Designing a minibinder for an AraC family regulator

An arginine on a helix, with a second arginine right beside it, is the landmark of this site on an AraC family transcriptional regulator from Pseudoalteromonas. A 78-residue minibinder meets the site mainly with its strands.

Target sequence: MNKLSIRYYSQDIKRHQHNYHQLVLPLHGEIHITLNNEFKTTVSTGSCIVIEQNVVHAFTADEAARFIVADLDSLPDNLINLFCPKISIDNRLLSYLQFIEQQMLLASDETLTHSTFDLFYLLLCEQENHSNVDKRIDTVITTVKQNLAYPYTLKELANIACLSVTQFKAVFKKNTTMSALQYLTMLRMQHARALLTHSDLPIALVGERIGYNDASAFSRRFNLYFGQPPKAFSKQ

Starting binder: MKKTKKEVGGWKVTITISKEEKGPEITLLAKKDGNPVEVLAYVDGDDIDIFSLGPNVDVTPLKKEAAKQAEKLLKELK

The two are predicted to dock like this:
């Protein structure tokens, strides 16, 4: 079911679930959401909650709240398997939500309604899938991105976060659903793919820039990670 | 670098233990039914961090073996 609707809500929406995905995008006010009776959050203008199909959810909004609900048959790839179902949306999508509200106040034909949904979906595909993470974890990730080649230890990463190693491991996994070293491997592989795609650097130099001094080890892990060897991504 | 070959849960596995600058690394390079997989175990102090790379197949036996190798290595580093 691919549909946009506007909700003006002053009462609780009781626990329910459905076999389609749903996004809640506030235009004004705050919406308090509970997922699976465990995850509780508040969303406001500039953010969105992604409710996967068959997730039990309930939400309340204050009497001034106004929001767009998007019912989706499928999620864009960038919104699948989020570590936090609450995401920030960019200014372009936010501006388009205001257009959607105006469009829905007017009588519209089916063609305009479908085109409105299609552009909404395309803008969703372009959103970064970052969510609000603990600032200490965000600091670690930002620091690591500045020098991906450095051979970080858990102790060094924990020190950057101003946490004990035990605390750091728990907080990092809670915020990212990955261990810190698994996350670092992901960042390195993604950066290597970007270098291969957008530059003419030799494969060995790309490997070195992300901390691999052994070109065959780099190529093997890259291939296992992406399903294709580095050569498949480099300019010919 | 020490290499050991064995079979684990139907996987043909090559186990490599190497000393890296960031600490010991245990690598299981494994293949079953044409599916190549790598399981990595990092030992950092008393901590063991295990993850896999490759296609989305059941690698539970490989992760158990990686944990076993990592625990053995931790006892040797006492």
């Amino acid at each position: 079911m691919n549909k946009l609707s506007i909700r003006y809500y002053s009462q609780d929406i009781k626990r329910h679930q459905h076999n389609y995905h749903q996004l809640v995008l506030p235009l004004h006010g705050e919406i308090h959401i509970t997922l699976n009776n465990e995850f509780k959050t508040t969303v406001s203008t500039g953010s969105c909650i992604v409710i996967e199909q068959n997730v039990v959810h309930a939400f309340t909004a204050d009497e001034a709240a106004r929001f767009i609900v998007a019912d989706l048959d499928s999620l864009p790839d960038n919104l699948i398997n989020l570590f936090c179902p609450k995401i920030s949306i960019d200014n372009r999508l936010l501006s388009y939500l205001q257009f959607i509200e105006q469009q829905m106040l007017l009588a519209s034909d089916e063609t305009l309604t479908h085109s409105t949904f299609d552009l909404f979906y395309l803008l969703l595909c372009e959103q970064e899938n970052h969510s609000n993470v603990d600032k200490r974890i965000d600091t670690v990730i930002t620091t690591v991105k500045q020098n991906l080649a450095y051979p970080y230890t858990l102790k060094e990463l924990a020190n950057i976060a101003c946490l004990s190693v035990t605390q750091f491991k728990a907080v990092f996994k809670k915020n990212t659903t990955m261990s810190a070293l698994q996350y670092l491997t992901m960042l390195r592989m993604q950066h290597a793919r970007a270098l291969l795609t957008h530059s003419d650097l030799p494969i060995a130099l790309v490997g070195e820039r992300i901390g691999y001094n052994d070109a065959s080890a780099f190529s093997r892990r890259f291939n296992l990670y992406f399903g294709q060897p580095p050569k498949a991504f480099s300019k010919q | 670098m020490k290499k050991t070959k064995k079979e684990v849960g139907g996987w043909k596995v090559t186990i490599t233990i190497s000393k890296e600058e960031k600490g010991p690394e245990i690598t299981l390079l494994a293949k079953k039914d044409g599916n190549p997989v790598e399981v990595l175990a990092y030992v950092d102090g008393d901590d063991i961090d295990i993850f896999s790379l490759g296609p989305n197949v059941d690698v539970t036996p490989l992760k158990k073996e990686a944990a076993k190798q990592a625990e053995k290595l931790l006892k040797e580093l006492k």

The landmark is the target's Arg221, and its neighbour is Arg220. All structures and binding outcomes here are computed estimates, and none has been measured. Each design is made from, and compared with, the best one so far, called the parent. Mutations always refer to the binder.

Is the D44E design better than its parent, worse, or the same? Better, the prediction says. On strand 4, Asp44 packs against the target's Leu154 and hydrogen bonds to its backbone. Glu44 does the same while also reaching the target's Thr153 and the backbone of Lys155. The extra methylene probably lets it lie along this segment while its carboxylate accepts hydrogen bonds. D44E is carried forward.

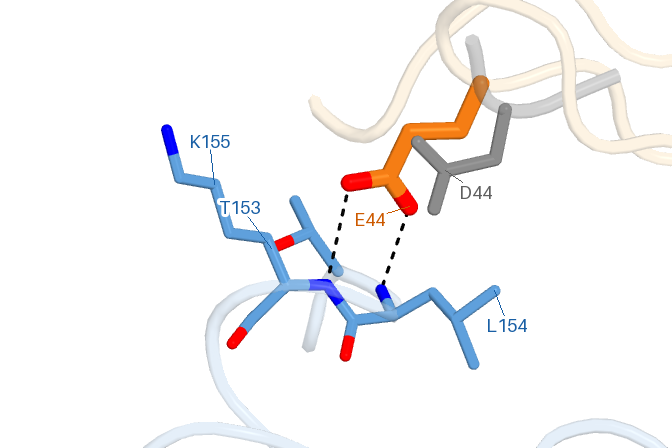
D44E beside the target's Thr153, Leu154 and Lys155, with the old side chain gray, the new one orange and target residues blue. These views use one predicted model apiece and draw its polar contacts as dashes; the text counts only contacts that most of the models share.

What is the effect of E44D+L53F? Unfavourable: predicted binding suffers. Asp44 keeps the backbone hydrogen bonds but stops packing on the target's Thr153 and Leu154. On strand 5, Phe53 adds the target's Tyr225 to the leucine's contacts with Thr185, Arg221 and Leu224, while the binder's Glu25 loses its salt bridge to Arg221. Undoing the earlier gain may account for the decline, so the phenylalanine cannot be judged separately.

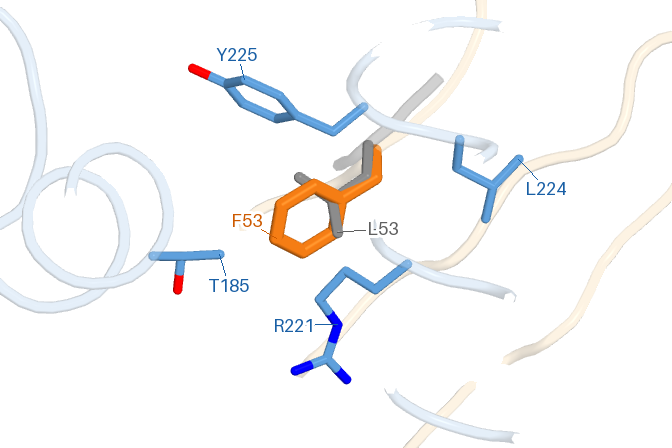
L53F with the target's Thr185, Arg221, Leu224 and Tyr225.

Would E21M cost the binder some of its binding? Yes, a loss is predicted. Glu21, in a loop, rests against the target's Pro151, whereas Met21 finds no steady partner. The lost contact seems to outweigh a new hydrogen bond between the binder's Glu44 and the target's Thr153.

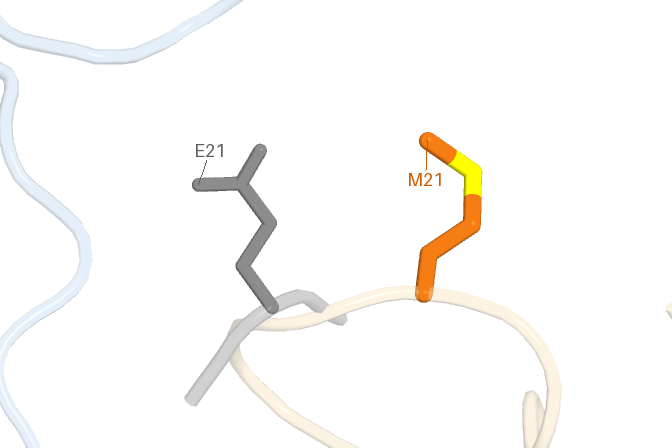
E21M, with the old binder laid onto the new pose and no target residue close enough to draw.

Does L29M+D47P improve complementarity with the target? No, predicted binding is far worse, and the binder cannot be placed with confidence. In the parent, Leu29 on strand 3 leans on the target's Arg220, and Asp47 on strand 5 touches Leu154 and forms a salt bridge with Lys169. Proline removes that charge and a backbone NH, which could disturb the strand, though the methionine may share the blame.

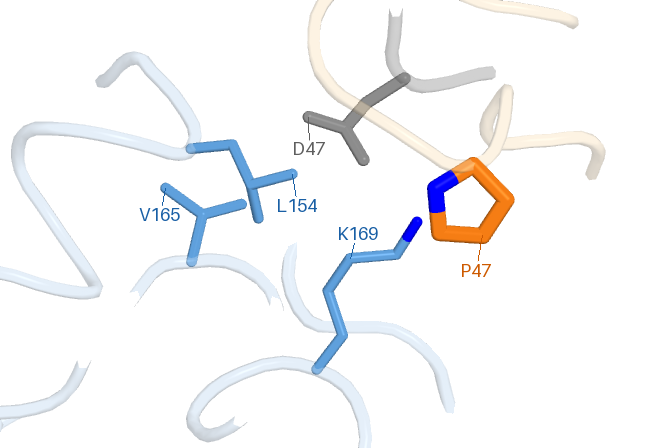
D47P laid onto the parent's pose, near the target's Leu154, Val165 and Lys169.

How does predicted affinity change with D49S? It falls. Asp49 on strand 5 hydrogen bonds to the target's Ser179 and packs against Leu181. Ser49 only grazes Leu154 and Leu181, and the binder's Asp47 also slips off Leu154. Serine can form hydrogen bonds, but it is apparently too short to make this one.

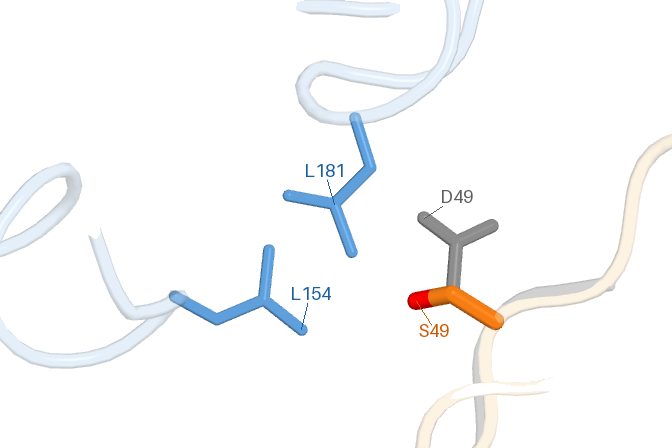
D49S near the target's Leu154 and Leu181, with the old binder laid onto the new pose.

Does L40W come out better, worse, or the same? Far worse in the prediction, with no dependable binding arrangement. Leu40 on strand 4 lies against the target's Arg221. Tryptophan often stacks well with arginine, but its large, rigid ring probably cannot fit the space that leucine fills here.

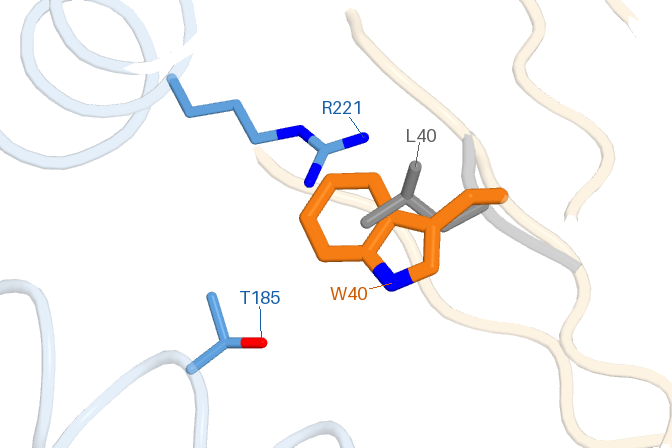
L40W laid onto the parent's pose, beside the target's Thr185 and Arg221.

How would you characterise the effect of T27S? Strongly favourable: predicted binding improves greatly. Thr27 on strand 3 only brushes the target's Arg221, and so does Ser27, so the contacts do not explain the gain. Removing a methyl group might ease crowding or alter the strand slightly, but that is conjecture. This design becomes the parent.

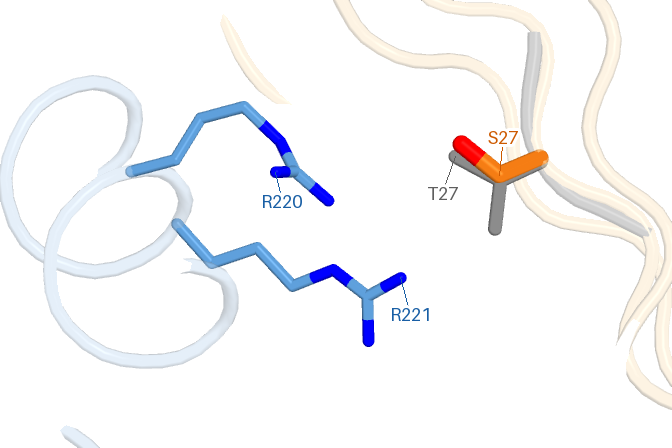
T27S near the target's Arg220 and Arg221, with the old binder laid onto the new pose.

Is it true that E7T costs some binding? No, predicted binding is about the same. Position 7 is on strand 1, and neither glutamate nor threonine makes lasting contact with the target, which likely explains why the charge is dispensable. The parent keeps Glu7.

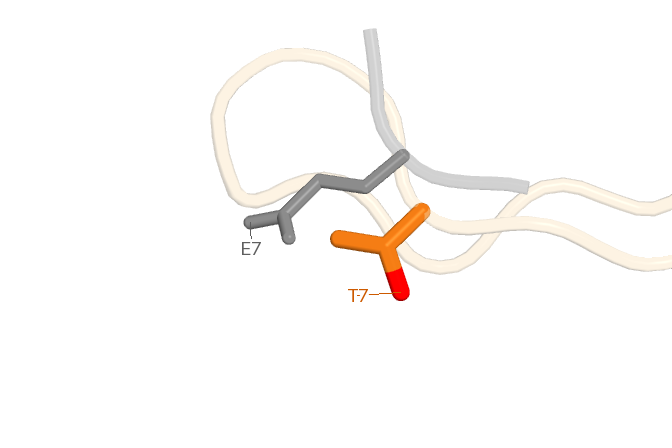
E7T, with no target residue close enough to draw.

Does E38R+E44W make for a better fit? No, predicted binding worsens sharply, and no reliable pose emerges. The binder's Glu38, on strand 4, forms salt bridges with the target's Arg220 and Arg221, so arginine would bring a positive charge up to positive neighbours. Trp44 gives up the carboxylate that bonds to the backbone of the target's Leu154 and Lys155. Either mutation could be damaging.

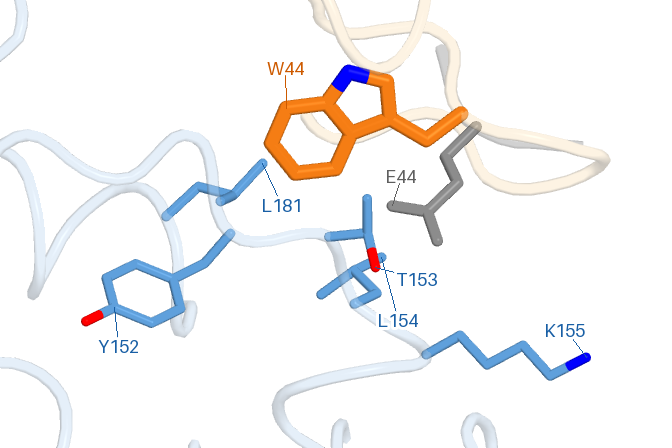
E44W laid onto the parent's pose, with the target's Tyr152, Thr153, Leu154, Lys155 and Leu181.

What happens to predicted affinity with E25D+E38I? It falls steeply, and the binder's placement becomes uncertain. Both glutamates pair with the target's Arg221 in the parent, Glu25 from strand 3 and Glu38 from strand 4. Aspartate keeps the charge with less reach, and isoleucine discards it. Weaker pairing with the arginines is a plausible cause, although the two mutations are not separated.

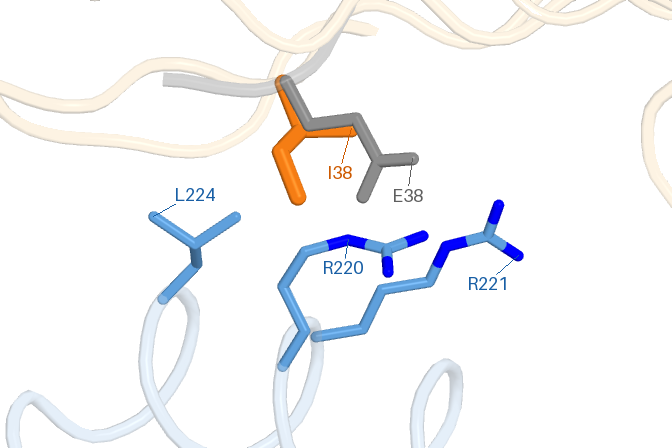
E38I laid onto the parent's pose, beside the target's Arg220, Arg221 and Leu224.

Is P55S better, worse, or no different? Worse, as computed. Pro55, in the loop after strand 5, lightly touches the target's Arg15 and Asn37, and Ser55 holds on to neither. Such faint contacts explain little; proline may matter more for stiffening the loop.

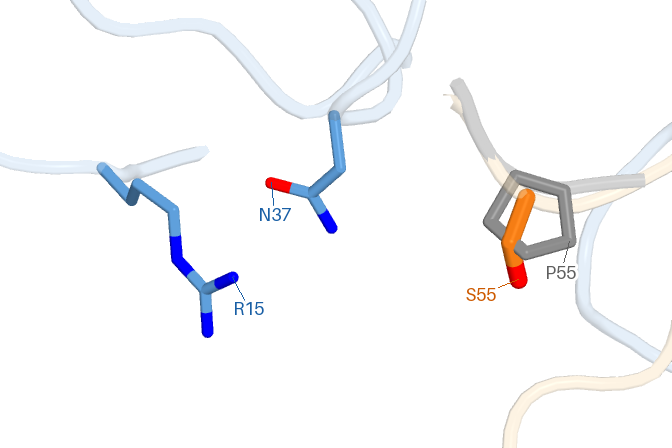
P55S near the target's Arg15 and Asn37.

What effect does K22R+D49E have? A favourable one: predicted binding improves. Loop residue Arg22 packs on the target's Pro151 as the lysine does, but the like-charge encounter with the target's Arg188 disappears. Glu49 keeps the hydrogen bond to the target's Ser179 and the packing on Leu181, and extends to Leu154. Less repulsion or more packing could be responsible, and both mutations are carried forward.

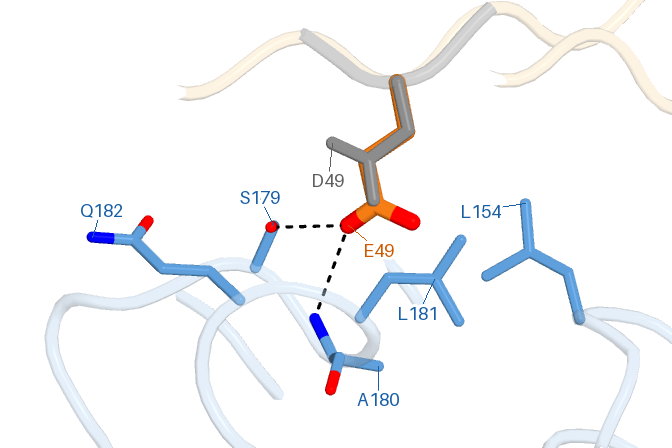
D49E with the target's Leu154, Ser179, Ala180, Leu181 and Gln182.

Would E21N+G54Q give up any binding? Yes, predicted binding is weaker. Asn21 still packs against the target's Pro151. In the loop after strand 5, Gly54 makes a backbone hydrogen bond to the target's Asn37, whereas Gln54 bonds to the backbone of Leu224. The binder's Leu53 loses Leu224, and its Leu29 moves there from Arg220. Replacing glycine may shift the fit, but the lost charge at position 21 could also count.

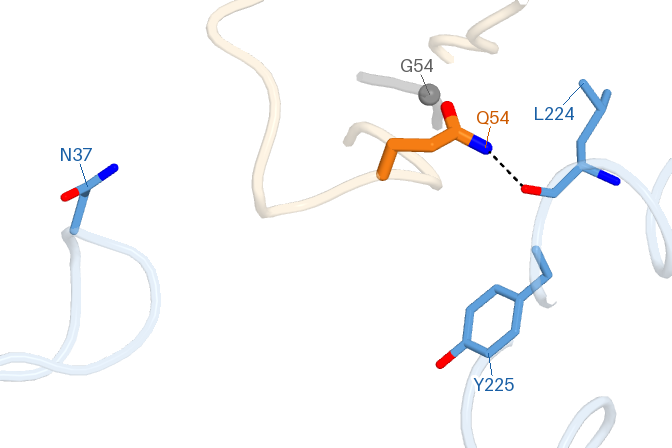
G54Q with the target's Asn37, Leu224 and Tyr225.

Does R22F improve complementarity? No, predicted binding is much worse. Phe22 leaves the target's Pro151 to pack on Leu181, Leu184 and Arg188, while the binder's Glu21 loses Pro151 and its Leu53 loses Leu224. The ring finds hydrophobic company, apparently at the price of pulling the binder out of its earlier fit.

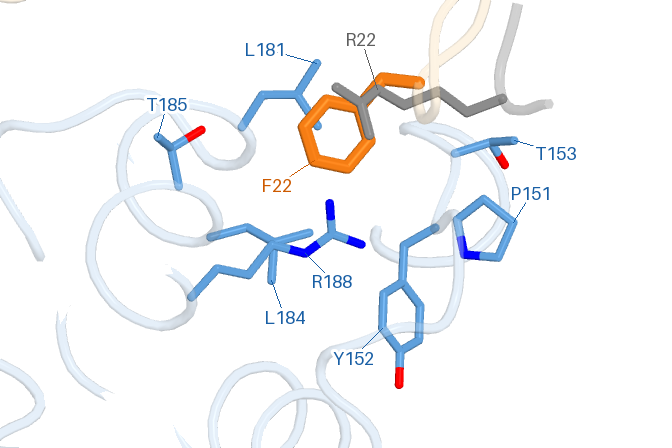
R22F with target residues including Pro151, Leu181, Leu184 and Arg188.

Where does N56P take predicted affinity? It holds about steady. Loop residue Asn56 hydrogen bonds to the target's Lys40, while Pro56 merely skims Arg15 and Asn37. The binder's Glu49 gains a hydrogen bond to the backbone of the target's Leu181, which may compensate, or the Lys40 bond may be worth little. The parent stays as it is.

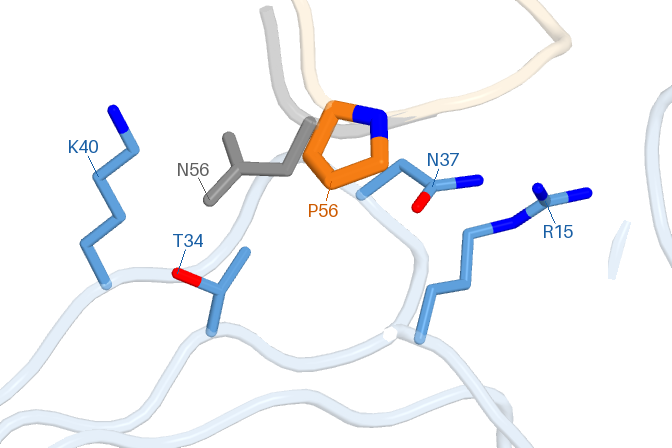
N56P near the target's Arg15, Thr34, Asn37 and Lys40.

Is E44Y better than the parent, worse, or the same? Far worse, by prediction. Tyr44 packs on the target's Thr153 and Leu154 and reaches Leu181, but the hydrogen bonds to the backbone of Leu154 and Lys155 are gone. Packing alone seems a poor substitute for a carboxylate here.

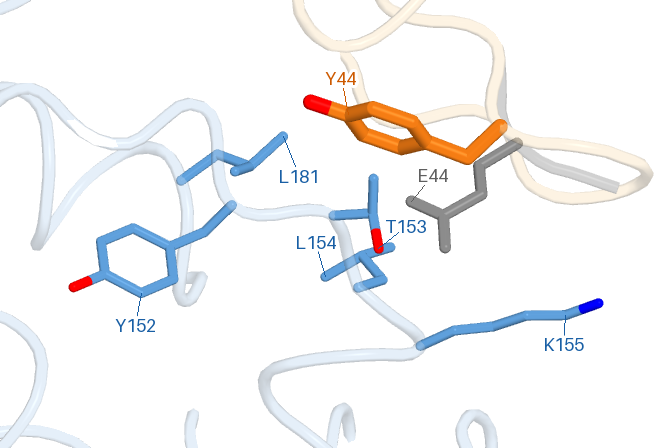
E44Y with the target's Tyr152, Thr153, Leu154, Lys155 and Leu181.

What is the effect of E49D? Neutral: predicted binding is essentially unaltered. Asp49 no longer reaches the target's Leu154, but still bonds to Ser179 and packs on Leu181. Since this undoes half of K22R+D49E at no clear cost, K22R probably supplied most of that gain. The parent retains Glu49.

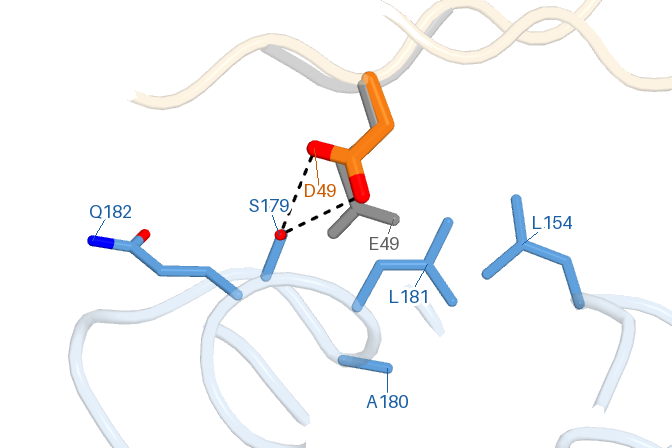
E49D with the target's Leu154, Ser179, Ala180, Leu181 and Gln182.

The best design overall carries K22R+T27S+D44E+D49E. Its interface is modelled with confidence, and it is predicted to bind far better than the starting binder.

Final binder: MKKTKKEVGGWKVTITISKEERGPEISLLAKKDGNPVEVLAYVEGDDIEIFSLGPNVDVTPLKKEAAKQAEKLLKELK

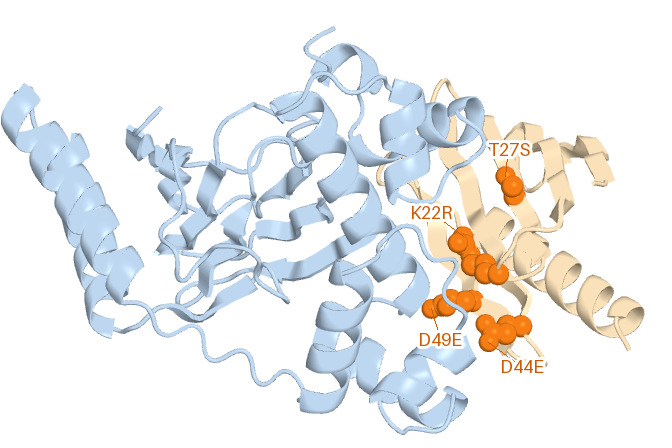
The final complex, with the target pale blue, the binder pale orange and side chains that differ from the start as orange spheres.

What does this target want from a binder? Around its Arg220 and Arg221, the predictions favour the binder's acidic Glu25 and Glu38, although these are only changed alongside other mutations. They also favour leucine over tryptophan at position 40 and, for unclear reasons, serine over threonine at 27. The binder's Leu29, Pro36, Tyr42, Phe51 and Leu53 supply further packing on the target's helices, and Asp47 pairs with the target's Lys169, but none of these is tested alone.

At position 44 the predictions favour glutamate, which combines packing with hydrogen bonds to the backbone of the target's Leu154 and Lys155. At 49, either acid serves the target's Ser179, while serine falls short. In the binder's loops, Glu21 and Arg22 are preferred beside the target's Pro151, and Pro55 is worth keeping, whereas positions 7 and 56 tolerate the replacements tried.

The predictions argue against aromatic side chains at binder positions 22, 40 and 44, and suggest caution over removing the acids that face the arginines or putting proline into strand 5. On this surface they favour small adjustments that preserve the polar contacts over added bulk.